User: The target is an alpha-1,6-glucosidase domain-containing protein from Actinomycetes, possibly just one domain of it: MDAARARYGELLRIRASSPAFALGTLEEVQRRLSFPDSAEGVITMHVDTEGLDPRWRSVTVVFNATPAEHTQAMPSPAGREVALHPVQAGSADPVVRTASADRATGTLTVPARTVAVFVGV

The starting nanobody, numbered sequentially along its chain, is: QVQLAESGGGLVQPGGSLRLSCSASGGSERILEMGWYRQAPGKQRELVASIIIVLNDRTNYADSVKGRFTISRDNVEKRVYLEMNNLKPEDTAVYYCNAWTARADYWGQGTQVTVSS

Modelled complex:
Amino acid sequence: MDAARARYGELLRIRASSPAFALGTLEEVQRRLSFPDSAEGVITMHVDTEGLDPRWRSVTVVFNATPAEHTQAMPSPAGREVALHPVQAGSADPVVRTASADRATGTLTVPARTVAVFVGV
Amino acid sequence: QVQLAESGGGLVQPGGSLRLSCSASGGSERILEMGWYRQAPGKQRELVASIIIVLNDRTNYADSVKGRFTISRDNVEKRVYLEMNNLKPEDTAVYYCNAWTARADYWGQGTQVTVSS
């Protein structure tokens, strides 16, 4: 239970820290938000935050509800640096800390039953 | 838990330079990112520069300061500097040090930077 509480607290902190999660108009939603194709049991949410977020150029959330590790194609072209969100890179849960982005293969790796947040820098 | 102490603010003429320093102490939480924000009277607090320790010291800068300001970290990871060159009147603000951990962000008390002839 403590690990689950820590994961939720970390995700709430991430949500509160970025305008990517509070787009104010339908026009902004249509322009910035997309849901790239994913496997059954996986949802990938991508937000283009160029000009919106002072820290990040994009935010990608991968919801892996499956019992296995998932590898997701990055929503953006190779060449943009993408990394696990700093809050999760320092997560209290070591499983969450294993989520990763691989620039060479253009993939995001997300542990079983894990929500991982990746940022374009 | 984490305590931040800023230094280096002051009054300077346009075109001048200042170096801000921020030290972090206390707490057992790992610091993930440190940075500088500023707030001018009547304006919202804005990011000036940040260094993301857990992302191999990647730096970010506000467009308004690129090429003039440099953020750096010493080797022990608990002190950051902001070198401010070619200062302009619009850089006048209270500058706040900020540190991020997995549980919270922490702020210093602020140091005044005034650029005036």

Model: All structures and changes in binding described here are computed, not measured.

User: In the first trial, does W100L improve the predicted fit with the target?

Model: Yes, predicted binding improves. Trp100, in the binder's CDR3, lies against the target's Arg13, Ser17, Arg55 and Val87, whereas leucine touches only Pro86. Elsewhere, some contacts disappear, but binder Asn98 and Arg58 gain hydrogen bonds to the target, and binder Lys66 no longer sits near the like-charged target Arg57. Removing the bulky ring may let the nanobody settle differently. This becomes the parent sequence.

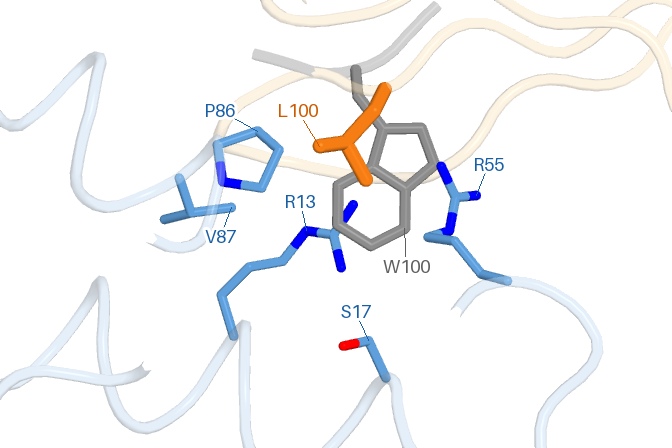
W100L near target Arg13, Ser17, Arg55, Pro86 and Val87, with the old side chain gray, the new one orange and target residues blue. In every panel, a dashed line is a polar contact in that particular model; the text follows the consensus of the predictions, so the two can differ.

User: Would you label E33V a gain, a loss or neutral?

Model: A predicted gain. Glu33, in CDR1, has a salt bridge to target Arg55 in the starting design, but in the parent it only rests on target Pro86. Valine keeps that contact, while binder Leu100 shifts from Pro86 to Arg55. An uncharged side chain probably suits the proline ring better than an unpaired carboxylate. The mutation is carried forward.

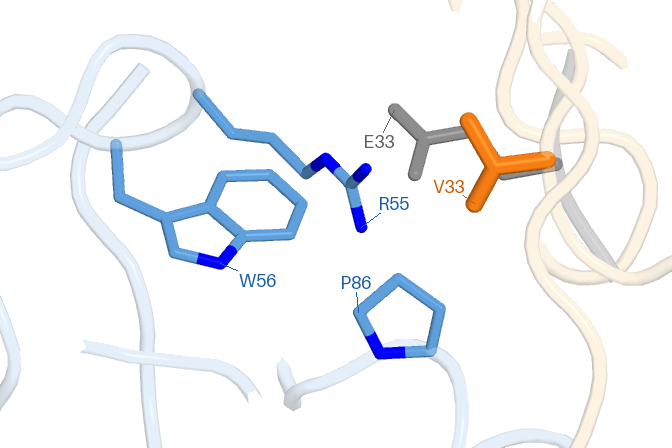
E33V beside target Arg55, Trp56 and Pro86.

User: Is the target expected to be bound less tightly after V54A?

Model: Yes, far less tightly in the prediction. Val54, in CDR2, covers Pro86 and Ala89 on a target helix. With alanine, the nanobody cannot be placed reliably, so the new contacts are unknown. A lone methyl group may be too small for this nonpolar patch. Val54 stays.

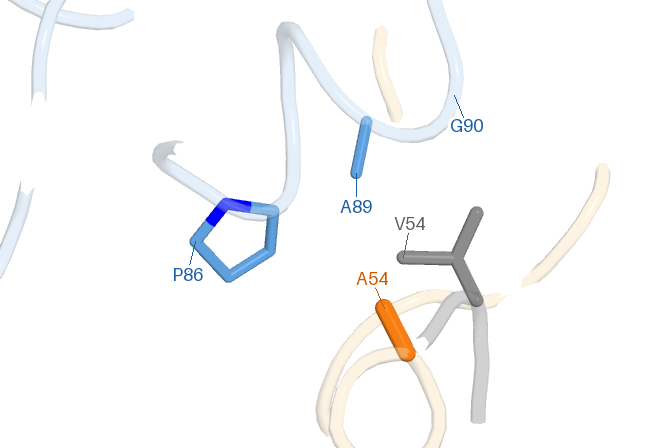
V54A with target Pro86, Ala89 and Gly90.

User: Does A102L strengthen or weaken the modelled complex?

Model: Neither, as predicted binding is about the same. Ala102, in CDR3, only grazes target Arg13 and Val87. Leucine leans on Val87 and makes a backbone hydrogen bond to Arg13, but these contacts bring no clear benefit. The parent keeps alanine.

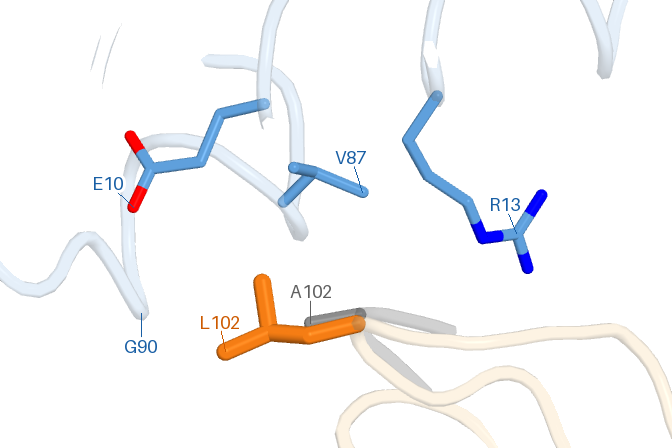
A102L near target Glu10, Arg13, Val87 and Gly90.

User: Do R58Y and R103Y together improve complementarity?

Model: No, predicted binding worsens greatly. Binder Arg58, in CDR2, forms a salt bridge with target Glu81, and binder Arg103, in CDR3, makes a backbone hydrogen bond to target Arg13. The double variant has no dependable modelled arrangement. Tyrosine cannot replace the charge pairing with Glu81, but either mutation could be responsible. Both are dropped.

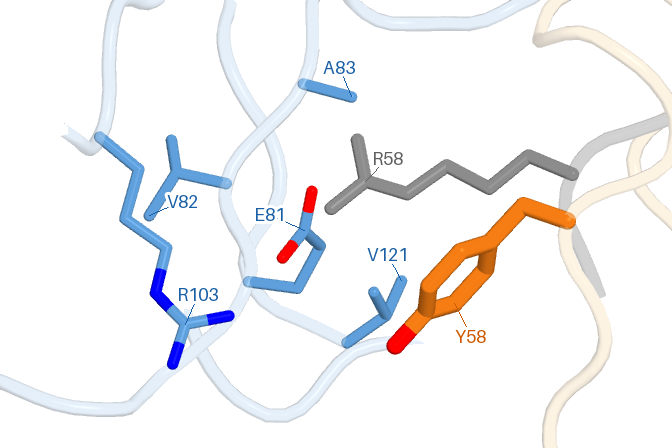
R58Y near target Glu81, Val82, Ala83 and Val121.

User: Is R58D alone a gain, a loss or neutral?

Model: A large predicted loss. The complex is again too uncertain to give contacts. Aspartate is shorter than arginine and would bring a negative charge toward target Glu81. Both trials that remove Arg58 are consistent with its salt bridge mattering, and the arginine is retained.

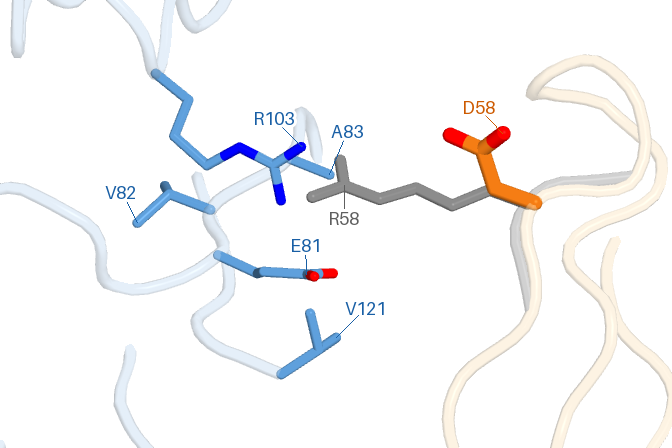
R58D laid onto the parent's pose, near target Glu81, Val82, Ala83 and Val121.

User: Will the target be held less tightly after L32I?

Model: Yes, it is predicted to be held much less tightly. Leu32, in CDR1, nestles against the target's helical Pro86 and Val87, while the isoleucine variant finds no convincing placement. The two side chains are the same size, but isoleucine branches closer to the backbone, which might disturb the loop or its fit. Leu32 remains.

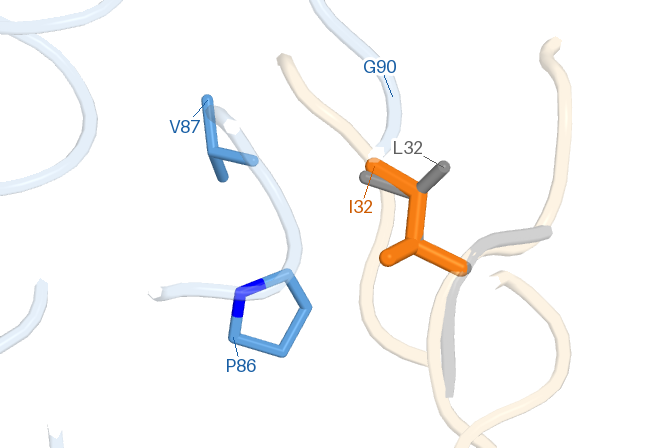
L32I laid onto the parent's pose, beside target Pro86, Val87 and Gly90.

User: Does V33Y strengthen or weaken the complex?

Model: It greatly strengthens the predicted complex. Valine reaches only target Pro86, whereas tyrosine also reaches Arg55 and Trp56 in a target loop. The binder's framework Tyr37 gains contacts with target Pro54 and Arg55 too. A broad ring with a polar tip seems well suited to spanning proline, tryptophan and arginine. Tyr33 joins the parent sequence.

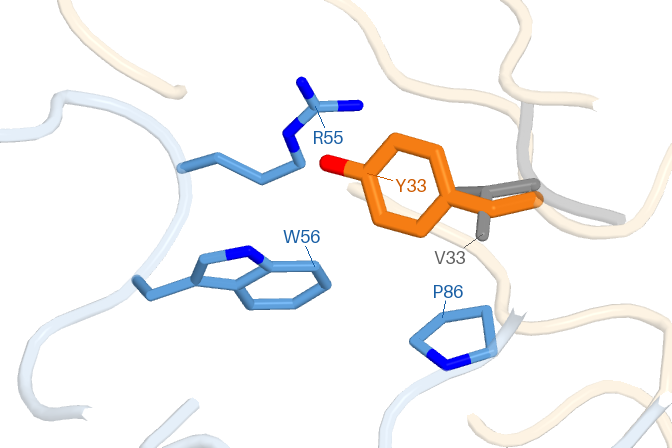
V33Y with target Arg55, Trp56 and Pro86.

User: Does L55P improve the fit at the interface?

Model: No, predicted binding is essentially unchanged. Binder Leu55, in CDR2, rests on target Ala89, which proline merely brushes. Binder Val54 loses target Pro86, while binder Arg30 gains a hydrogen bond to the backbone of target Gly90. These changes may offset each other, and the parent keeps leucine.

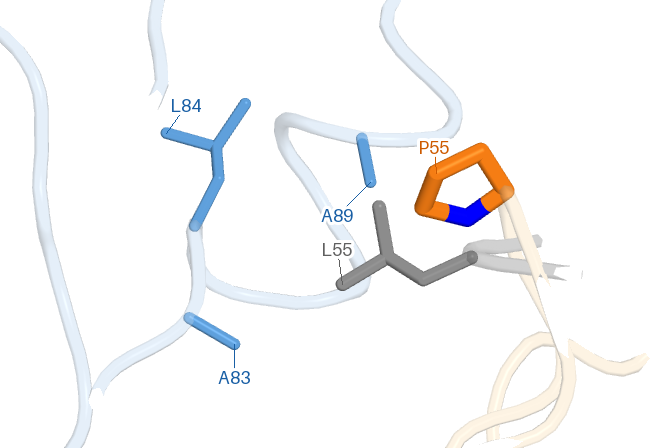
L55P near target Ala83, Leu84 and Ala89.

User: How would you label N98L: gain, loss or neutral?

Model: Neutral in the prediction. Asn98, at the base of CDR3, hydrogen-bonds to target Arg55, and leucine substitutes a nonpolar contact with the same residue. Binder Tyr33 and Leu100 lose Arg55, while Leu100 picks up target Trp56. Arginine offers both a polar tip and a hydrocarbon stem, which may explain why either partner serves. Asn98 stays.

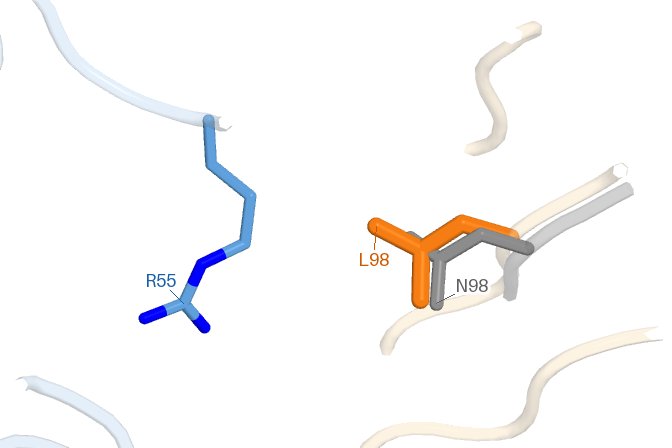
N98L beside target Arg55.

User: Is the target bound less tightly with both I52F and L55M?

Model: Yes, less tightly, according to the prediction. In CDR2, Ile52 touches target Pro86, and phenylalanine adds Trp56, Ala83 and Val121. Methionine keeps Leu55's contact with target Ala89 and adds Ala83 and Leu84. Binder Arg103 also gains a backbone hydrogen bond to target Arg13. However, binder Tyr33 and Leu100 both come away from target Arg55, as they do in the neutral N98L, so the contacts do not fully explain the decline. Neither mutation can be singled out, and neither is kept.

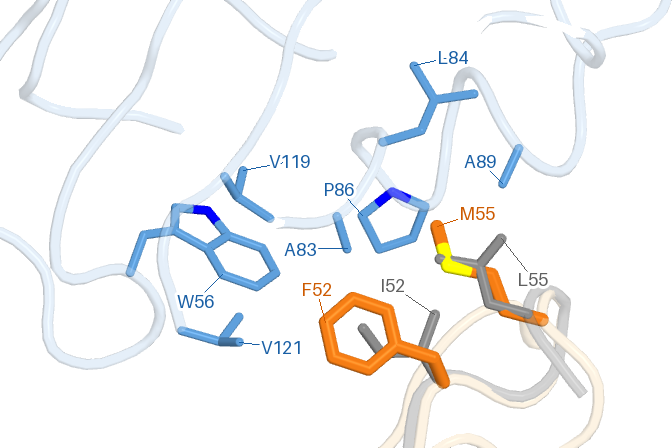
I52F and L55M among target Trp56, Ala83, Leu84, Pro86, Ala89 and Val121.

User: Do L100M and A104D together strengthen or weaken the complex?

Model: They strengthen the modelled complex. Leu100 contacts only target Arg55, while methionine also reaches Trp56, His85, Pro86 and Val87. Its flexible, unbranched chain may fit between loop and helix better than leucine or the original tryptophan. Asp104, also in CDR3, keeps alanine's backbone hydrogen bond to target Arg13 and could add a favorable charge nearby, though no salt bridge appears. The credit cannot be divided, and both mutations enter the parent sequence.

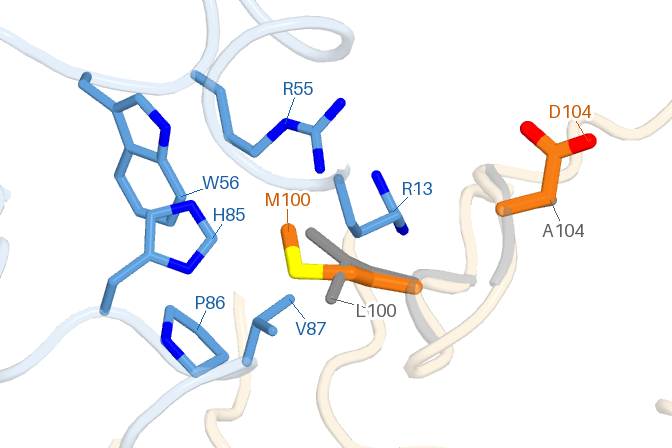
L100M and A104D with target Arg13, Arg55, Trp56, His85, Pro86 and Val87.

User: Does Y33Q improve complementarity with the target?

Model: No, predicted binding worsens. Glutamine retains target Pro86 but gives up tyrosine's contacts with Arg55 and Trp56. Binder Met100 also loses target Arg55 and His85. A polar side chain without the ring apparently cannot span this site, so Tyr33 is kept.

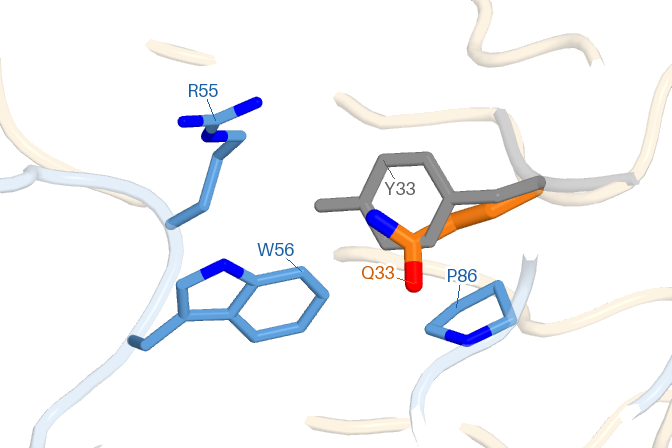
Y33Q beside target Arg55, Trp56 and Pro86.

User: Is T101V a gain, a loss or neutral?

Model: A predicted loss. Thr101, in CDR3, hydrogen-bonds to target Arg13 through its backbone, and so does valine. Binder Met100 loses target Trp56, but binder Tyr37 and Asn98 gain hydrogen bonds to target Arg55, and binder Val54 reaches target Gly90. The contacts give no clear explanation, although threonine's hydroxyl might help shape the loop. Thr101 remains.

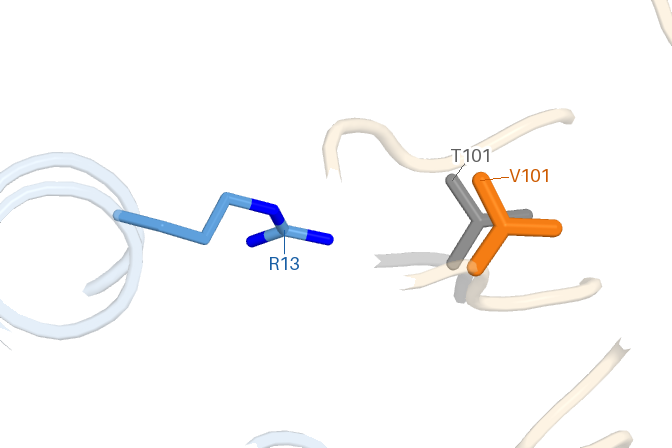
T101V next to target Arg13.

User: Will the target be bound less tightly after Y33F?

Model: Yes, predicted binding is far weaker. Phenylalanine still meets target Trp56 and Pro86 but loses Arg55, and a new contact between binder Arg45 and target Pro54 does not make up the difference. Only a hydroxyl has been removed, so that group appears important, perhaps for its reach or polarity near the arginine, although no hydrogen bond from it is modelled. The parent keeps tyrosine.

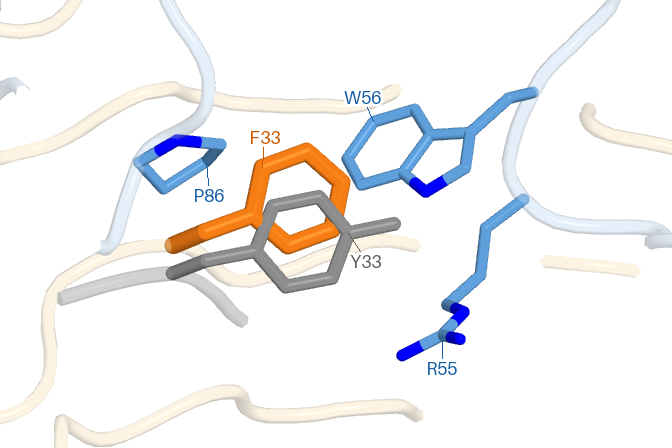
Y33F against target Arg55, Trp56 and Pro86.

User: Does D105E strengthen or weaken the complex?

Model: It sharply weakens the predicted complex. Asp105, in CDR3, forms salt bridges with both target Arg13 and Arg55. Glutamate pairs with and lies against Arg55 alone, and binder Tyr33 and Met100 lose their contacts with that arginine. The charge is unchanged, so the extra methylene probably puts the carboxylate out of position for bridging the two. Asp105 stays.

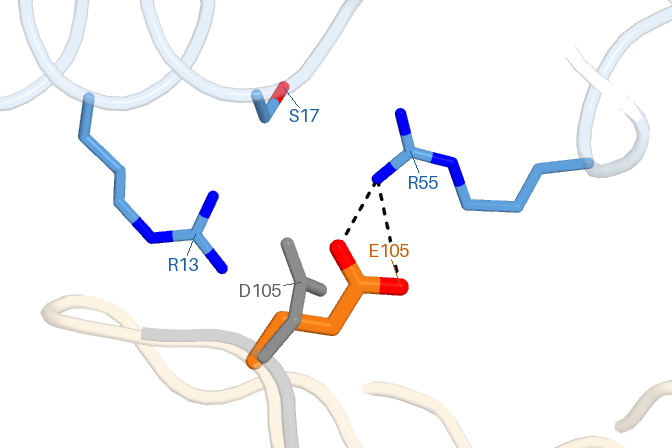
D105E near target Arg13, Ser17 and Arg55.

User: Does Y33K improve the fit with the target?

Model: No, predicted binding is much worse. Tyrosine's contacts with target Arg55, Trp56 and Pro86 give way to a complex too uncertain to interpret. Lysine lacks the ring and would bring a positive charge toward Arg55, a plausible source of repulsion. The mutation is discarded.

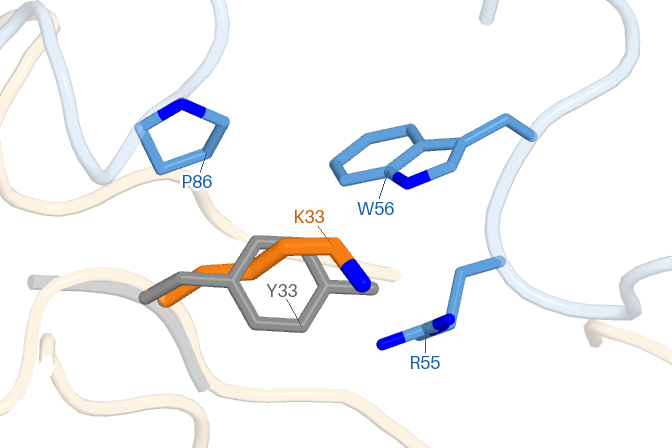
Y33K near target Arg55, Trp56 and Pro86.

User: Which design is best overall?

Model: The one from trial 12, which differs from the start by E33Y, W100M and A104D. Its interface is confidently modelled, and it is predicted to bind far better than the starting nanobody.

Its sequence is: QVQLAESGGGLVQPGGSLRLSCSASGGSERILYMGWYRQAPGKQRELVASIIIVLNDRTNYADSVKGRFTISRDNVEKRVYLEMNNLKPEDTAVYYCNAMTARDDYWGQGTQVTVSS

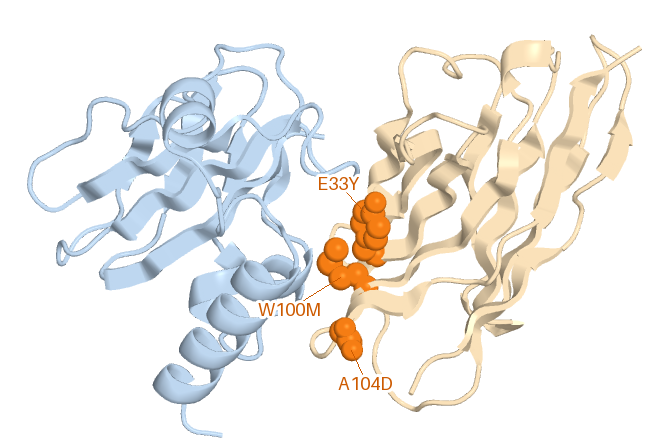
The whole final complex, with the target pale blue, the binder pale orange and side chains that differ from the start as orange spheres.

User: What does this target want from a binder?

Model: The predictions favor closely fitted side chains across the target's Arg55 and Trp56 loop and its Pro86 to Ala89 helical patch. Binder position 33 does best with tyrosine, apparently using both ring and hydroxyl. Position 100 prefers leucine to tryptophan, and does better still with methionine when Asp104 accompanies it. Leu32 and Val54 supply nonpolar cover for the helix.

Around that core, the predictions favor matched charges: binder Arg58 opposite target Glu81, and the short Asp105 bridging target Arg13 and Arg55. The backbone of binder residues 101, 102 and 104 also holds Arg13, with threonine preferred to valine at 101. Binder positions 55, 98 and 102 tolerate the single mutations tried, without benefit.

The predictions argue against shrinking Val54, reversing the charge at 58, placing glutamine or lysine at 33, or enlarging 52 and 55 together. They also warn against assuming that similar residues are interchangeable, since L32I, Y33F and D105E each bring a large predicted loss.